Scientist: The target is a maleylpyruvate isomerase N-terminal domain-containing protein from Actinomycetes.

Target sequence: MSTTPEGQDFVGIVGSVYELVTDSVSGIDPRDFLRTTRAEAWSVQDLLFHLLLDAQRALMTFASPTRASADVDAVTYWLPIRPDKGDRGVAHARFVRVASSAYSEPSQLVGHWHDTSTAPVRAAAATDAGGRFETPGHVLELAYLLSTLVVEATIHYVDLTVNLSAVQPPPEALRIVREVLDGLLGQPVAVERSDPEYALKGTGRLGLTEGDKVSLGDQARRLPLLG

Starting minibinder: MKEFLDRYVKDEEERRRFEELLNEFKEEAKEMARFLKKRRREGRLSDKLEEIFRRIFRSWFKIFRLAFPHVDDKLDDFGEEIFDEILRD

Colleague: Every structure and binding outcome here comes from prediction, and nothing is measured.

Scientist: What does L to V at position 49, in the binder's third helix, do?

Colleague: The mutant is predicted to bind far more weakly. Leucine rests against the target's M60 and A63, whereas valine leaves the complex without a reliable placement. Shorter and less suited to helices, it may fill that spot poorly. The starting design remains the running best.

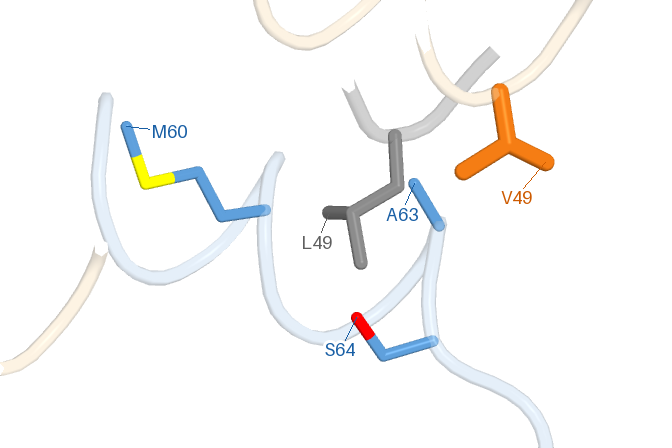
L to V at binder position 49, with the old side chain gray, the new one orange, and target M60, A63 and S64 blue. These views use one predicted model apiece and draw its polar contacts as dashes; the text follows the consensus of the predictions, so the two can differ.

Scientist: And E to D at 28, in the second helix?

Colleague: Predicted affinity is much lower, so glutamate stays. It forms a salt bridge with target R57, hydrogen-bonds to H92 and touches F95. Aspartate keeps only the H92 bond, and binder E24 and I52 lose contacts too. The charge is unchanged, which suggests that reach matters.

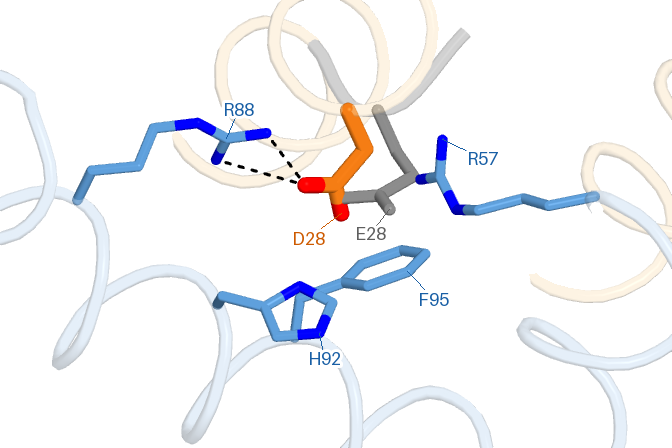
E to D at binder position 28, beside target R57, R88, H92 and F95.

Scientist: What about S to Q at 59, in the third helix?

Colleague: It outperforms the start in silico and becomes the running best. Both side chains hydrogen-bond to target Q56, but the longer glutamine also lies against H112, which probably explains the gain.

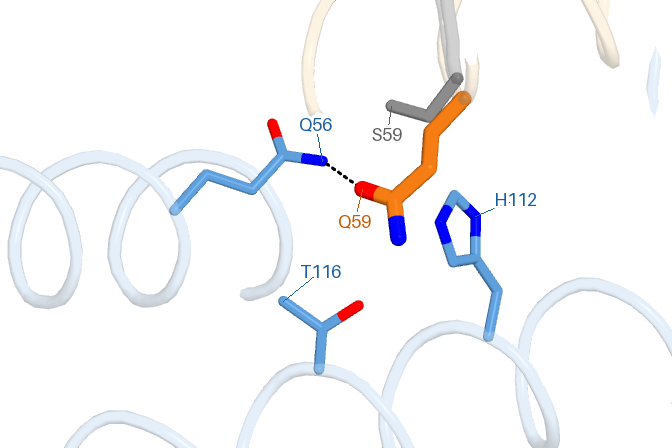
S to Q at binder position 59, with target Q56, H112 and T116.

Scientist: With Q59 in place, how does E to D at 24 fare?

Colleague: Predicted affinity is about the same, and the change is not kept. In the running best, this second-helix glutamate touches target V98, while aspartate pairs with R94 instead. Binder W60 gains a contact as I52 and L66 lose some, so the shifts may cancel.

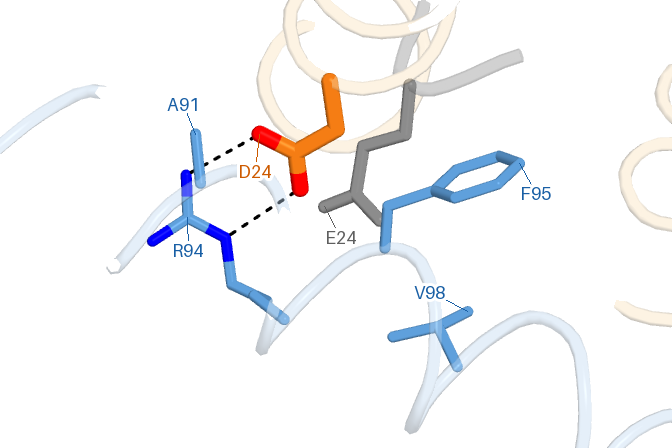
E to D at binder position 24, near target A91, R94, F95 and V98.

Scientist: Suppose Q to Y at 59 comes with A to Y at 67, in the same helix.

Colleague: That mutant underperforms badly in silico and is dropped. Y59 still meets target H112 but loses the hydrogen bond to Q56. Where alanine only grazes target A102, Y67 presses on V98 and A102 and hydrogen-bonds to S101 and the V98 backbone. The lost bond or the added bulk could be responsible, but the changes can't be separated.

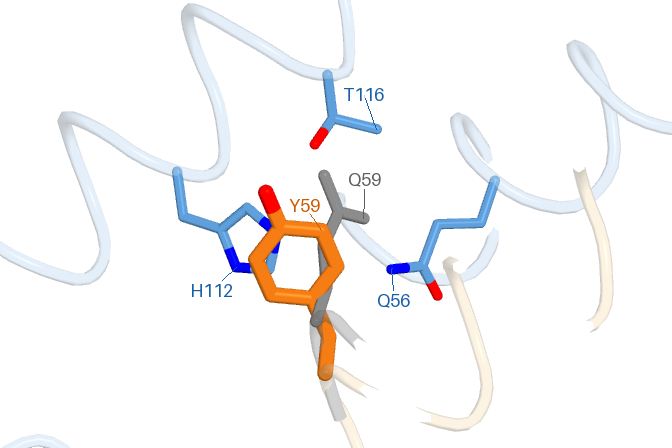
Q to Y at binder position 59, with target Q56, H112 and T116.

Scientist: How about R to K at 39, in the second helix, with L to A at 66, in the third?

Colleague: The predicted effect is negative, so neither is kept. Lysine preserves the salt bridge to target E134, but not arginine's contact with S64 or its hydrogen bond to the P65 backbone. Alanine gives up leucine's contact with target Y103 and just brushes A102. Binder K38 also loses its E134 pairing. Either change might account for the decline.

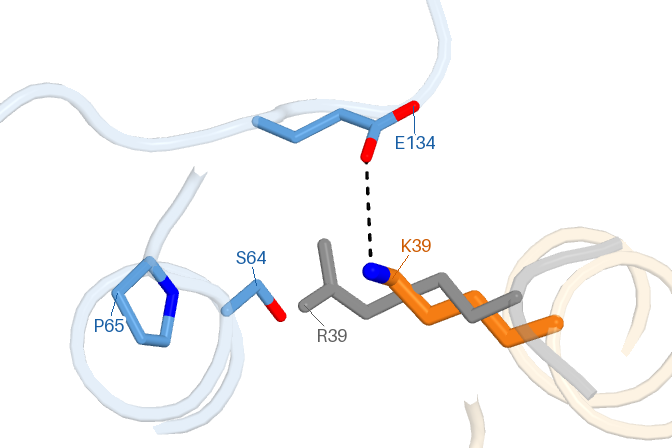
R to K at binder position 39, beside target S64, P65 and E134.

Scientist: And E to Y at 28 together with L to F at 66?

Colleague: This mutant is predicted to bind much more tightly, making it the running best. Y28 trades the salt bridge to target R57 for a hydrogen bond and lets go of H92, while its ring lies against L53 and F95. F66 keeps the contact with target Y103 and extends to Q108. Binder L21 also gains target A99 and A102. The rings plausibly bury more surface, though neither can take the credit alone.

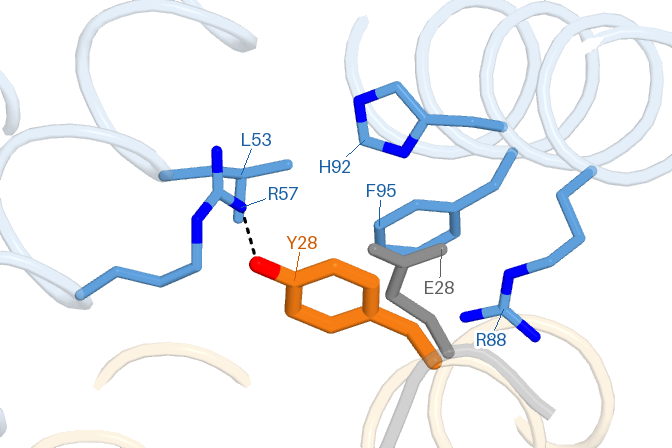
E to Y at binder position 28, among target L53, R57, R88, H92 and F95.

Scientist: From there, what does A to L at 67 do?

Colleague: It has a strongly negative predicted effect, so alanine stays. That small side chain sits against target A102, and with leucine the binding arrangement becomes uncertain. Together with the earlier tyrosine mutant, this suggests there is little room.

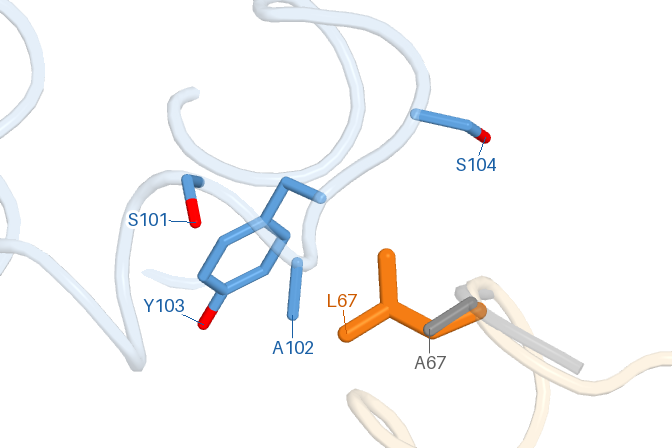
A to L at binder position 67, laid onto the earlier design's pose, with target S101, A102, Y103 and S104.

Scientist: What about D to E at 77, in the fourth helix?

Colleague: The predicted effect is neutral, and the running best stands. Neither side chain makes lasting contact with the target.

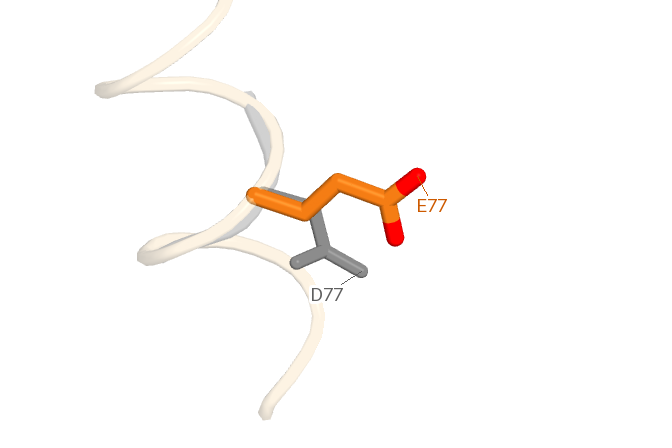
D to E at binder position 77, with no target residue close enough to draw.

Scientist: And L to F at 49?

Colleague: Predicted affinity falls sharply, so leucine stays. Phenylalanine touches target A63 and S64 but leaves M60, and binder I52 loses that methionine too. Since valine also fares poorly, this spot appears to need leucine's size and shape, beyond mere hydrophobicity.

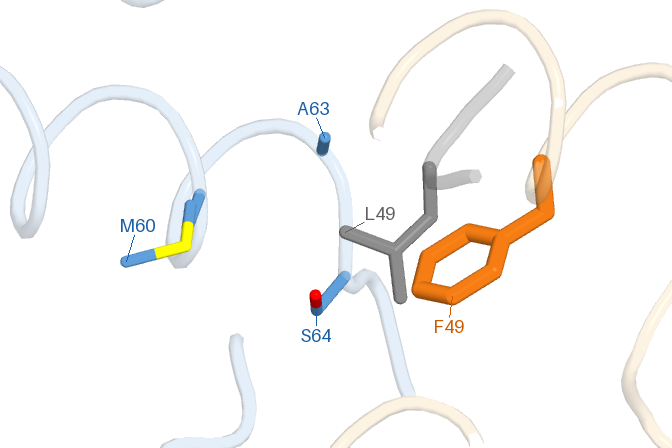
L to F at binder position 49, beside target M60, A63 and S64.

Scientist: How does Q to I at 59 turn out?

Colleague: The mutant is predicted to bind much more weakly and is set aside. Glutamine engages target Q56 and H112, but isoleucine yields no trustworthy model of the complex. Its side chain cannot hydrogen-bond, and the Q56 bond may be what matters: serine and glutamine make it, while tyrosine does not.

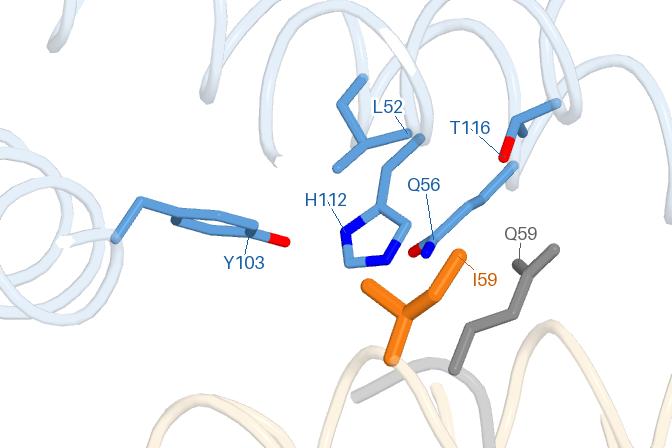
Q to I at binder position 59, with target L52, Q56, Y103, H112 and T116.

Scientist: What of E to A at 51, in the third helix?

Colleague: It performs about equally in silico and is not carried forward. Although its neighbour, binder I52, is in the interface, neither residue at 51 steadily touches the target.

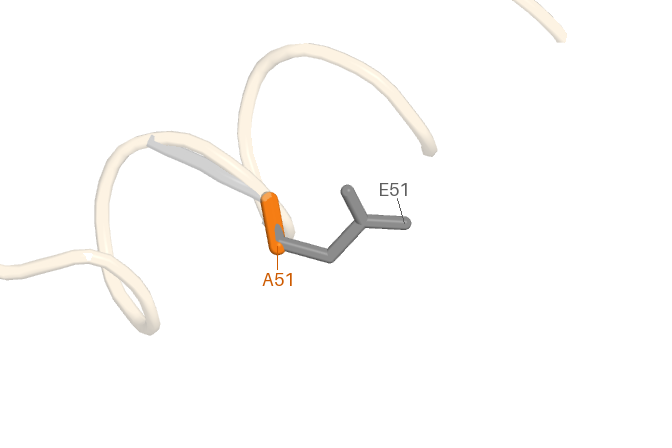
E to A at binder position 51, with no target residue near enough to show.

Scientist: And R to K at 7, in the first helix?

Colleague: Predicted affinity is essentially unchanged, so arginine stays. The swap preserves the charge, and neither side chain engages the target consistently.

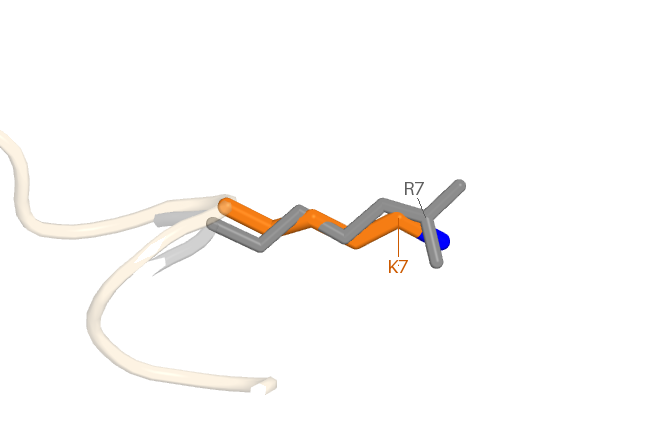
R to K at binder position 7, with no target residue within drawing range.

Scientist: What happens with I to A at 52 plus W to M at 60, both in the third helix?

Colleague: The mutant is predicted to bind about as tightly, leaving the running best in place. Isoleucine leans on target L59 and M60, while alanine merely skims A63. Tryptophan's hydrogen bond to target Q56 gives way to faint methionine contacts with L53, Q56 and H112. Binder F25 and K38 lose contacts as well. Compensation is possible, since binder I56 picks up target L59 and the binder's Q59 backbone bonds to H112, but the contacts don't fully explain the tie.

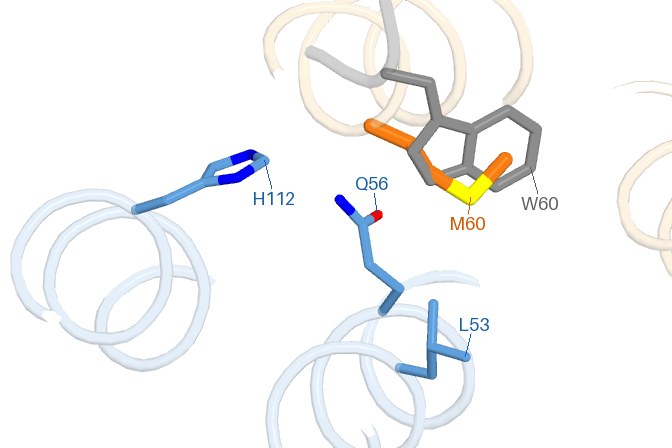
W to M at binder position 60, with target L53, Q56 and H112.

Scientist: And E to D at 20 with Y to V at 28, both in the second helix?

Colleague: That pair underperforms in silico and is not kept. Aspartate loses glutamate's contact with target V98. Valine still touches target F95, but lacks tyrosine's contact with L53 and its hydrogen bond to R57. This fits a need for reach at 28, though the change at 20 may contribute.

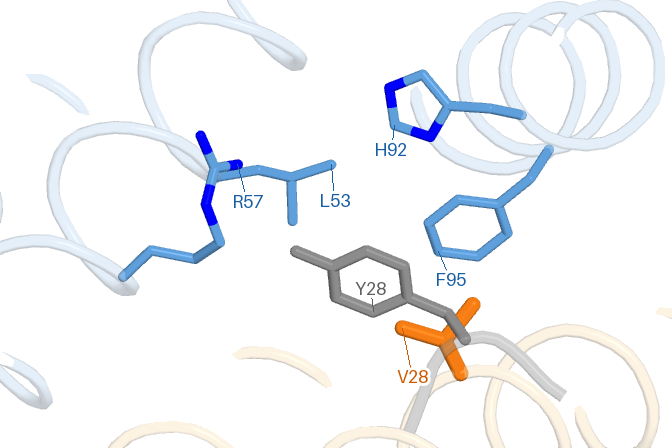
Y to V at binder position 28, near target L53, R57, H92 and F95.

Scientist: Which design is best overall?

Colleague: The one carrying S to Q at 59, E to Y at 28 and L to F at 66. Its predicted affinity is far higher than the start's, and its interface is modelled with confidence.

Final sequence: MKEFLDRYVKDEEERRRFEELLNEFKEYAKEMARFLKKRRREGRLSDKLEEIFRRIFRQWFKIFRFAFPHVDDKLDDFGEEIFDEILRD

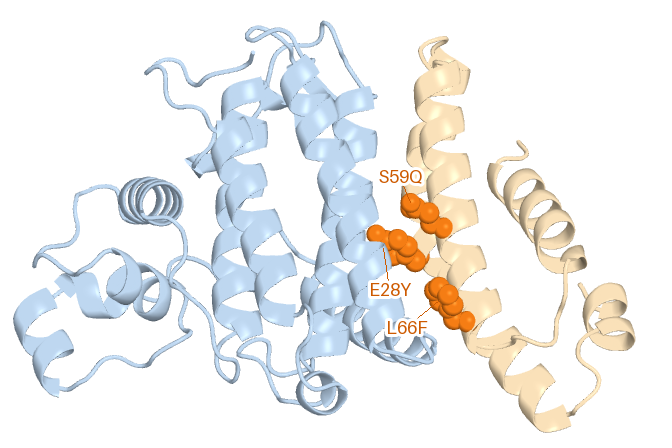
The final complex, with the target pale blue, the binder pale orange, and side chains that differ from the start as orange spheres.

Scientist: So what does this target want from a binder?

Colleague: The predictions favor hydrophobic side chains along the second and third helices, with polar contacts among them. Binder L21 and F25 cover the target patch around F95, V98 and A99. Binder M32, L49, F53 and I56 gather around target M60, while binder F35 meets P136 and binder I63 meets Y103. These roles come from modelled contacts, and of these positions only 49 is varied.

They favor leucine at 49, alanine at 67, and glutamine at 59 to engage target Q56 and H112. Position 28 seems to need a long side chain that bonds to target R57, with tyrosine there and phenylalanine at 66 favored as a pair. Arginine at 39, which bridges to target E134, is worth retaining, though the evidence comes from a double change.

They disfavor valine or phenylalanine at 49, short side chains at 28, isoleucine at 59 and bulk at 67. Positions 7, 24, 51 and 77, and the pair at 52 and 60, tolerate the changes described with no predicted gain.